The target is a TolC family protein from a Deltaproteobacteria bacterium, and the starting design is a 65-residue minibinder. All structures and binding effects described here come from computation, not measurement.

Target sequence: MILLLSALLSGPAAAAPGWTQILPLGVPQLAQGRPKPALIFGAPQLLGAAASTWAITEMREATFAGDVDRELNFRLISMGTVSFTAAFWFASVVESANHAEQAQAQAQAAMAWQSSRVELTSSVSER

Starting design: SEIEEAAEELIEAIEEFIEAEESGEASPSEKRRLIIKVAAALLKLFFAIFYKYQNEEFLEYYRNR

The binder has two helices, and the second lies along the target. At its beginning, binder Pro28 and Arg32 meet a polar patch around target Glu101. In the middle, binder Ile36, Ala39, Ala40, Leu42 and Leu43 cover a hydrophobic surface that includes target Trp89, Phe90, Val93 and Val94. Binder Phe46, Phe47 and Phe50 continue over target Met79, Val82 and Ala86, and the far end reaches target Arg75 and Val68. From the first helix, binder Phe17 rests against target Gly18 and Trp19.

## Step 1: position 36

Ile36Ala ranks far lower than the starting design, which remains the incumbent. Binder Ile36, on the second helix, lies against target Val94 and Ala97; with alanine there, the binder cannot be placed reliably. A lone methyl group probably leaves this hydrophobic spot underfilled.

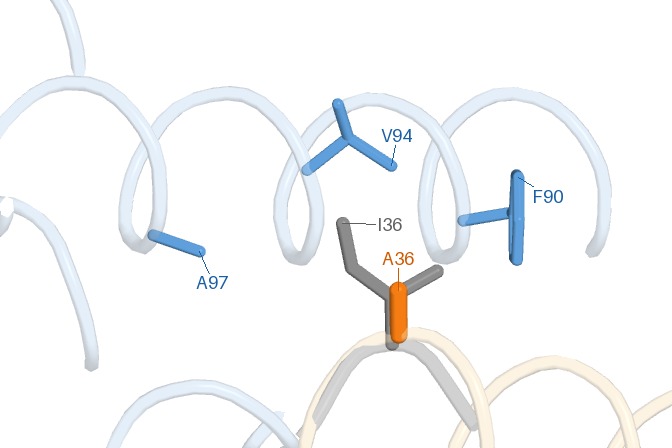
Ile36Ala beside target Phe90, Val94 and Ala97, with the old side chain gray, the new one orange and target residues blue. In every panel, a dashed line is a polar contact in that particular model; the discussion ignores those that don't recur across predictions.

## Step 2: position 39

Ala39Lys is predicted to destabilize the complex greatly and is dropped. Binder Ala39 nestles against target Trp89, Phe90 and Val93, and the mutant has no dependable binding mode. Lysine likely brings too much bulk, along with a charge that is costly to bury.

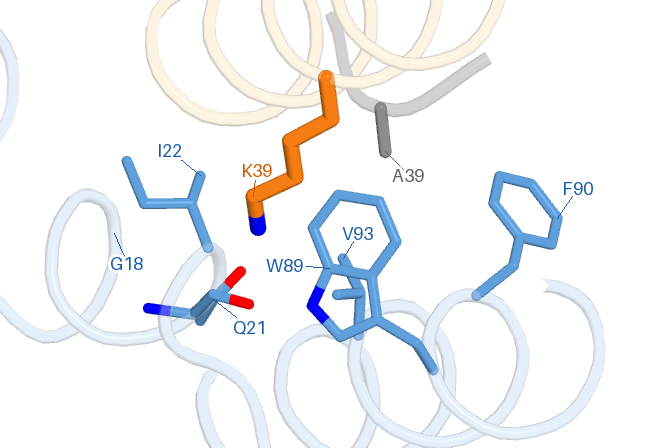
Ala39Lys among target Ile22, Trp89, Phe90 and Val93.

## Step 3: positions 39, 46 and 65

Ala39Lys + Phe46Val + Arg65Tyr ranks far lower, so the starting design stands. Binder Phe46 normally meets target Val82, while the terminal Arg65 has no lasting partner. The mutant's placement is again uncertain. Ala39Lys alone could account for this, leaving the other two mutations unjudged.

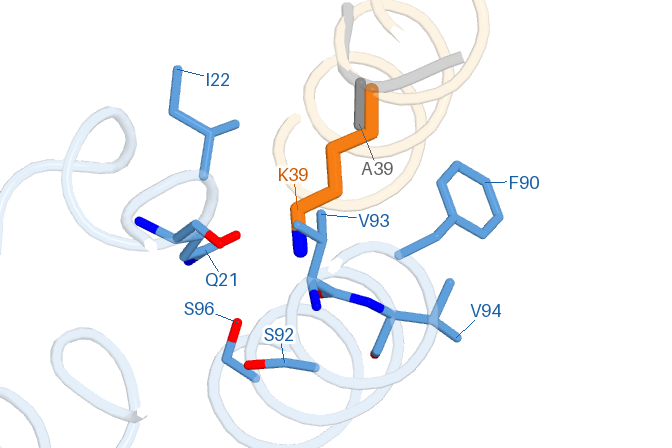
Ala39Lys, with the variant laid onto the earlier design's pose, near target Phe90, Val93 and Val94.

## Step 4: position 65

Arg65Gln ranks higher and becomes the incumbent. Neither side chain at the binder's last position holds a steady contact with the target. The mutation removes a positive charge, but the contacts do not explain the gain.

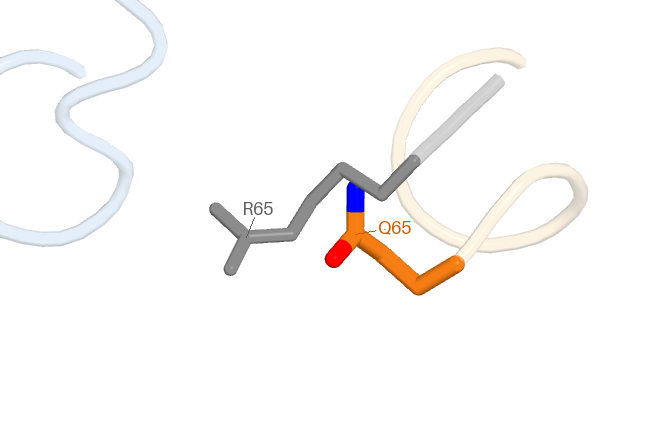
Arg65Gln, with the old binder laid onto the new pose and no target residue near enough to draw.

## Step 5: positions 18, 31 and 63

Ile18Ser + Lys31Met + Arg63His is predicted to stabilize the complex, and all three carry forward. Binder Lys31 only grazes target Gln104, whereas Met31 settles against target Pro17, a plausible match of flexible nonpolar side chain and proline ring. On the first helix, the new Ser18 brushes target Trp19; binder position 63 has no steady partner before or after.

Elsewhere, binder Ile14 gains contact with target Trp19, and binder Arg32 with target Pro17 and Asn98. No single mutation can take the credit.

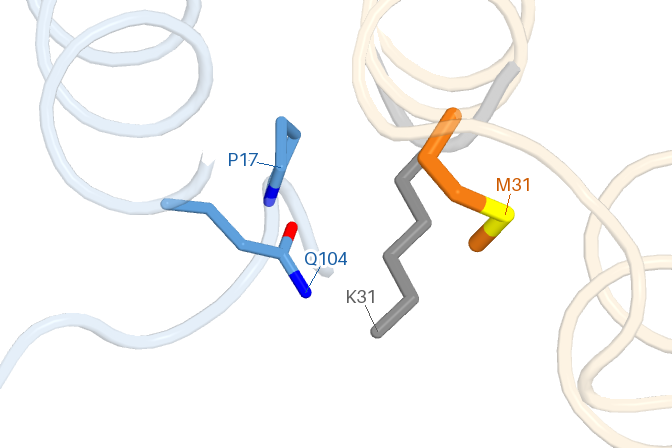
Lys31Met with target Pro17 and Gln104.

## Step 6: positions 54, 59 and 60

Gln54Leu + Leu59Phe + Glu60Leu ranks higher and takes over as incumbent. Late in the second helix, binder Gln54 hydrogen-bonds to target Arg75 and touches target Met79. Leu54 instead lies against target Met59 and Met79, with a backbone hydrogen bond to Arg75. Leucine plausibly suits the two methionines better than an amide does.

Binder positions 59 and 60 make no steady contact in either form, though their mutations may still contribute. Nearby, target Arg60 gains a hydrogen bond from binder Tyr53 and a salt bridge with binder Glu57, and binder Tyr62 reaches target Val68.

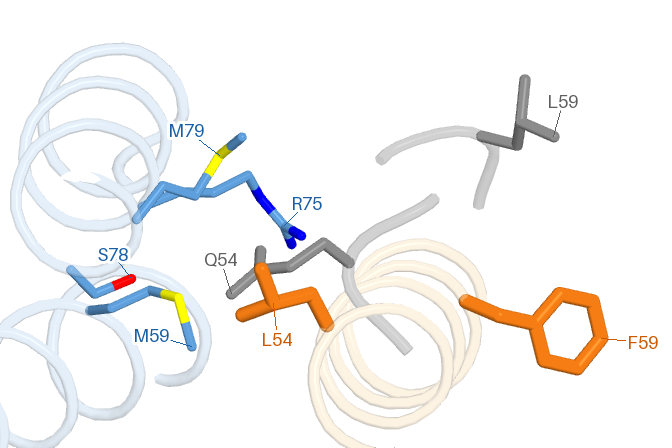
Gln54Leu + Leu59Phe with target Met59, Arg75, Ser78 and Met79.

## Step 7: position 21

With Glu21Ile, the design ranks far lower and is set aside. Binder Glu21, on the first helix, only skims target Trp19, yet the mutant finds no reliable placement. So faint a contact does not explain so large a drop.

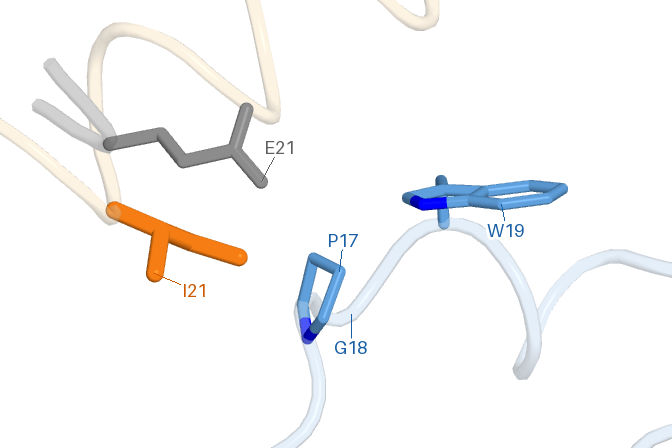
Glu21Ile near target Pro17, Gly18 and Trp19.

## Step 8: positions 28, 35 and 47

Pro28Asn + Ile35Thr + Phe47Trp is predicted to destabilize the complex sharply, and the incumbent holds. Binder Pro28 touches target Glu101, Gln104 and Gln108, of which asparagine keeps only Gln104. Binder Ile35 covers target Gly18, Trp19 and Ile22, while threonine meets only Gln21. Binder Phe47 sits on target Val82, Ser83 and Ala86, but tryptophan makes just glancing contacts.

Binder Met31, Val38 and Leu43 also lose contacts. The fit appears to loosen in several places, with no one cause isolated.

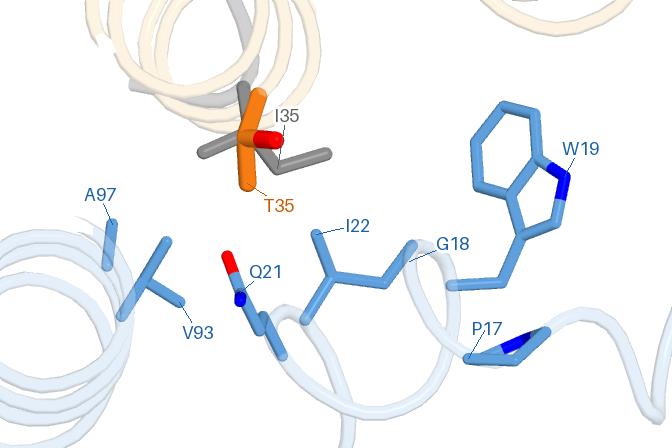
Ile35Thr with target Gly18, Trp19, Gln21 and Ile22.

## Step 9: positions 31, 32 and 58

Met31Arg + Arg32Ser + Phe58Tyr ranks lower and is not kept. Binder Arg31 still meets target Pro17, adding a hydrogen bond to its backbone and a contact with target Ala16. Binder Tyr58 leans on target Arg75 as phenylalanine does. Binder Ser32 touches target Pro17 and Glu101 but lacks arginine's salt bridge to Glu101 and hydrogen bond to target Asn98. That loss is a plausible cause, although binder Tyr53 also releases target Arg60.

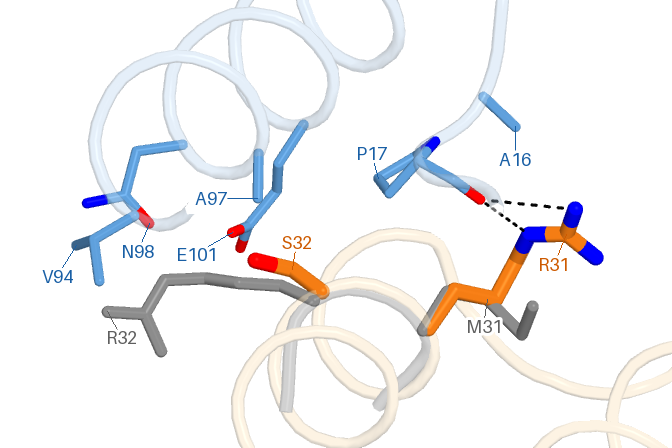
Met31Arg + Arg32Ser with target Ala16, Pro17, Asn98 and Glu101.

## Step 10: position 62

Tyr62Lys ranks about level with the incumbent, which stays. Near the binder's end, Tyr62 rests on target Val68, while lysine has no steady partner. This peripheral contact seems dispensable.

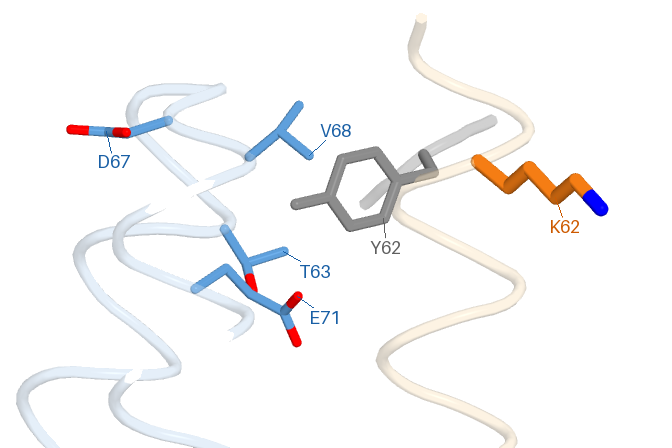
Tyr62Lys near target Thr63, Asp67, Val68 and Glu71.

## Step 11: position 62

Tyr62Phe is predicted to destabilize the complex and is discarded. The contact with target Val68 disappears, but lysine loses it too at no evident cost. Here binder Glu57 also loses its salt bridge with target Arg60, among other shifts. A side chain with a polar tip may suit this acidic edge of the target better, though that is only an inference.

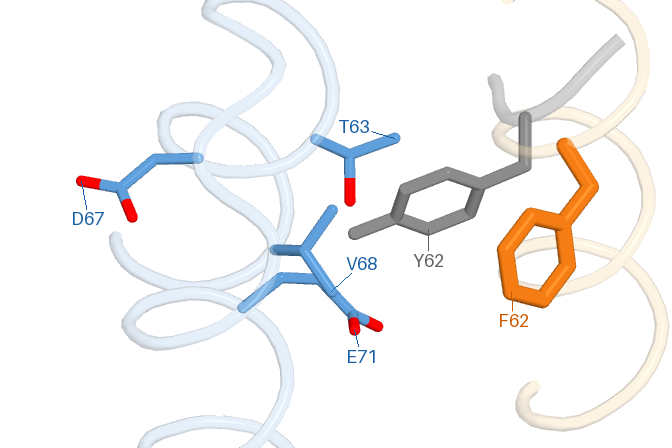
Tyr62Phe near target Thr63, Asp67, Val68 and Glu71.

## Step 12: positions 18, 28 and 46

Ser18Gly + Pro28Phe + Phe46Ile ranks far lower, leaving the incumbent in place. Binder Phe28 gives up target Gln108 but spreads onto target Ala15, Ala16 and Pro17. Binder Ile46 loses phenylalanine's contact with target Val82, and binder Gly18 no longer brushes target Trp19. Glycine may also weaken the first helix. Whichever mutation is responsible, the added contacts do not compensate.

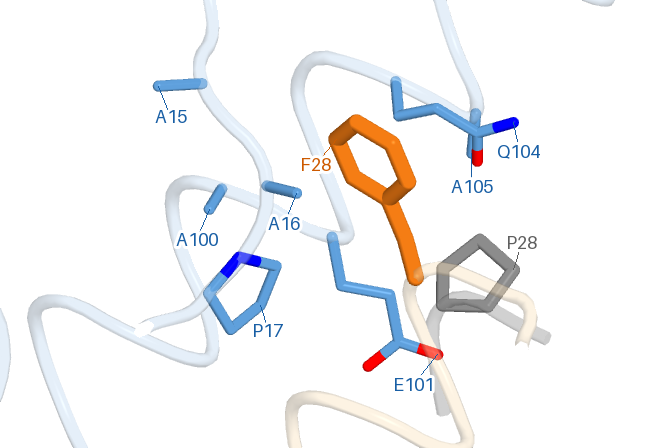
Pro28Phe with target Ala15, Ala16, Pro17, Glu101 and Gln104.

## Step 13: positions 28, 53 and 57

For Pro28Arg + Tyr53Glu + Glu57Arg, the prediction is a strongly destabilized complex, and none is retained. Binder Arg28 stays on the polar patch and hydrogen-bonds to target Gln108. However, binder positions 53 and 57 both lose their links to target Arg60. Binder Arg57 pairs with target Glu71 but sits close to the positive target Arg75, and binder Leu54 and Phe58 lose contacts. The rearranged charges probably suit this arginine-bearing region poorly.

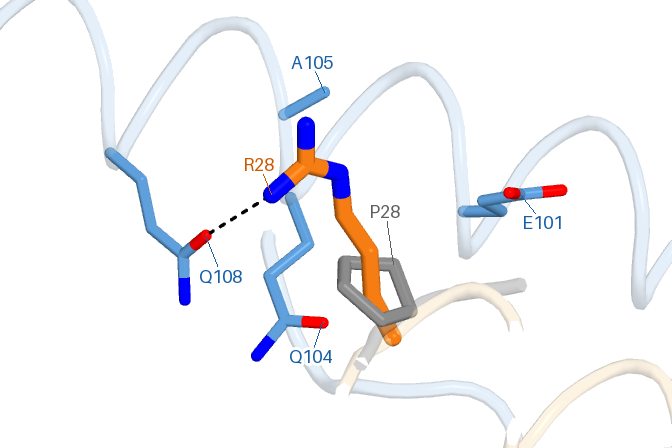
Pro28Arg with target Glu101, Gln104, Ala105 and Gln108.

## Step 14: positions 31, 32 and 35

Met31His + Arg32Met + Ile35Tyr ranks far lower and is dropped. No trustworthy placement emerges, so the new contacts are unknown. Methionine cannot reproduce binder Arg32's salt bridge to target Glu101, tyrosine may crowd the space by target Gly18 and Ile22, and histidine offers target Pro17 a more polar neighbour. Any of these could contribute.

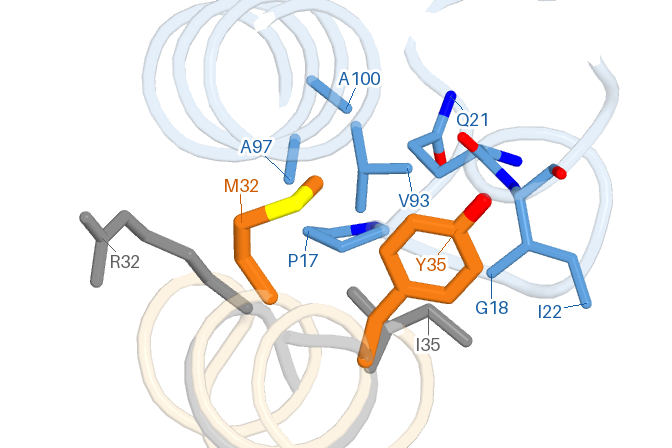
Arg32Met + Ile35Tyr, with the variant laid onto the earlier design's pose, near target Pro17, Gly18, Ile22 and Ala97.

## Step 15: position 49

Ile49Ser leaves the ranking essentially unchanged, and the incumbent keeps isoleucine. Neither residue at this second-helix position engages the target steadily. Binder Pro28 slips off target Gln108, suggesting that this contact matters little by itself.

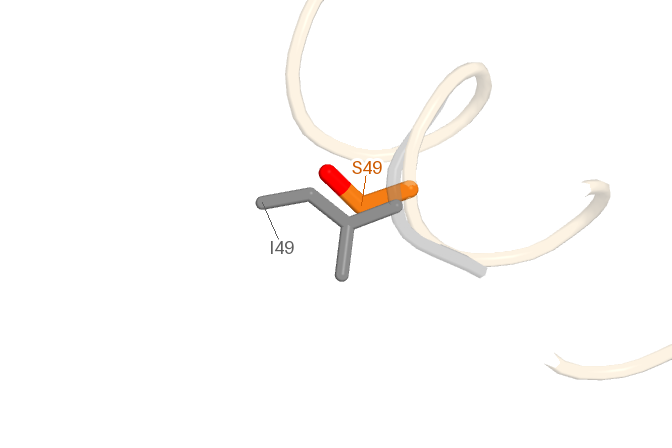
Ile49Ser, with no target residue close enough to draw.

## Step 16: positions 32, 54 and 58

Arg32Ala + Leu54Gln + Phe58Tyr is predicted to destabilize the complex severely, so the incumbent stands. The binder's placement becomes uncertain. Alanine cannot make arginine's polar links to target Asn98 and Glu101, and glutamine returns an amide to the site by target Met59 and Met79. Tyrosine adds a hydroxyl to the ring that meets target Arg75. Their effects cannot be separated.

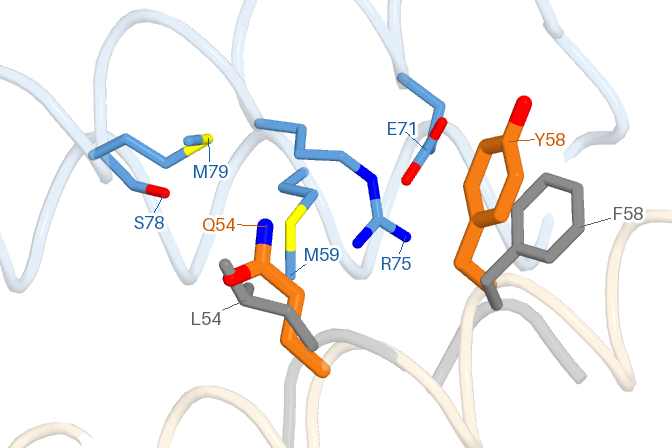
Leu54Gln + Phe58Tyr, with the variant laid onto the earlier design's pose, near target Met59, Glu71, Arg75 and Met79.

## Step 17: positions 36, 43 and 54

Ile36Thr + Leu43Ala + Leu54Phe ranks far lower and is not adopted. Binder Ile36 sits against target Val94, and binder Leu43 against target Trp89 and Phe90; their smaller replacements hardly reach that surface. Binder Phe54 meets target Arg75 and Met79 but leaves Met59. Thinner central packing is a likely contributor, consistent with step 1.

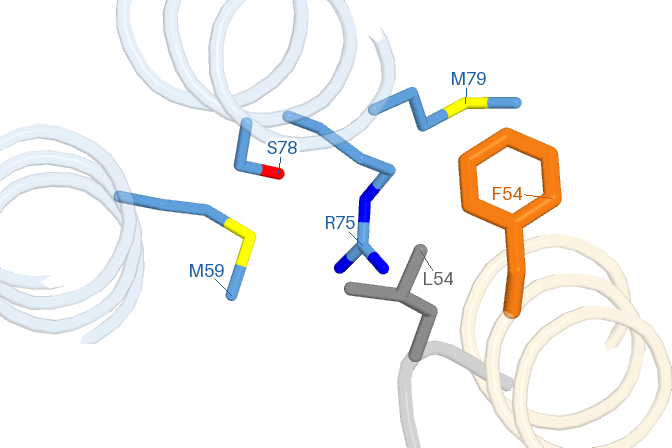
Leu54Phe with target Met59, Arg75, Ser78 and Met79.

## The final design

The incumbent from step 6 is the best overall. It carries Ile18Ser + Lys31Met + Gln54Leu + Leu59Phe + Glu60Leu + Arg63His + Arg65Gln, ranks far higher than the start, and has a confidently predicted interface.

Final sequence: SEIEEAAEELIEAIEEFSEAEESGEASPSEMRRLIIKVAAALLKLFFAIFYKYLNEEFFLYYHNQ

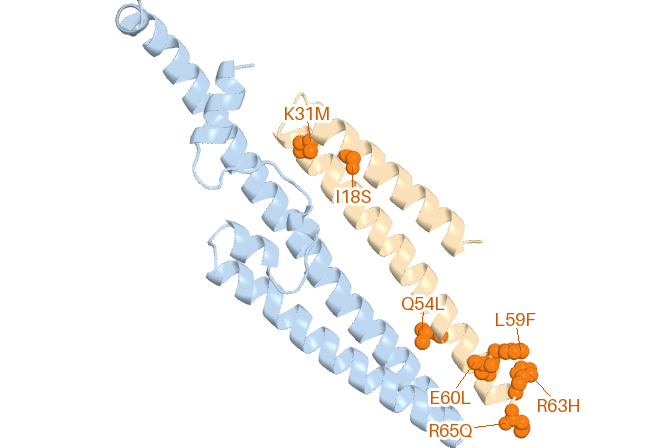
The whole final complex, with the target pale blue, the binder pale orange and side chains that differ from the start as orange spheres.

## What this target wants

The predictions favor a long helix with a closely fitted hydrophobic face. Single mutations support a substantial nonpolar side chain at binder position 36, against target Val94, and a small one at position 39, against target Trp89, Phe90 and Val93. Combined mutations suggest keeping the binder's aliphatic Ile35 and Leu43 and its aromatic Phe46 and Phe47.

On either side of that core, the favored design mixes packing with complementary charge. Binder Arg32 pairs with target Glu101 and Asn98, while binder Met31 covers target Pro17 and binder Pro28 meets the polar patch. Farther along, binder Leu54 lies against target Met59 and Met79, and binder Tyr53 and Glu57 engage target Arg60. These preferences all rest on grouped mutations.

The predictions argue against shrinking the central hydrophobic residues, putting lysine at binder position 39 and, less directly, removing binder Arg32 or placing positive charge beside target Arg75. Binder position 49 tolerates serine, and position 62 accepts tyrosine or lysine better than phenylalanine. Sparse contact does not guarantee freedom, however: at binder position 21, glutamate is strongly favored over isoleucine.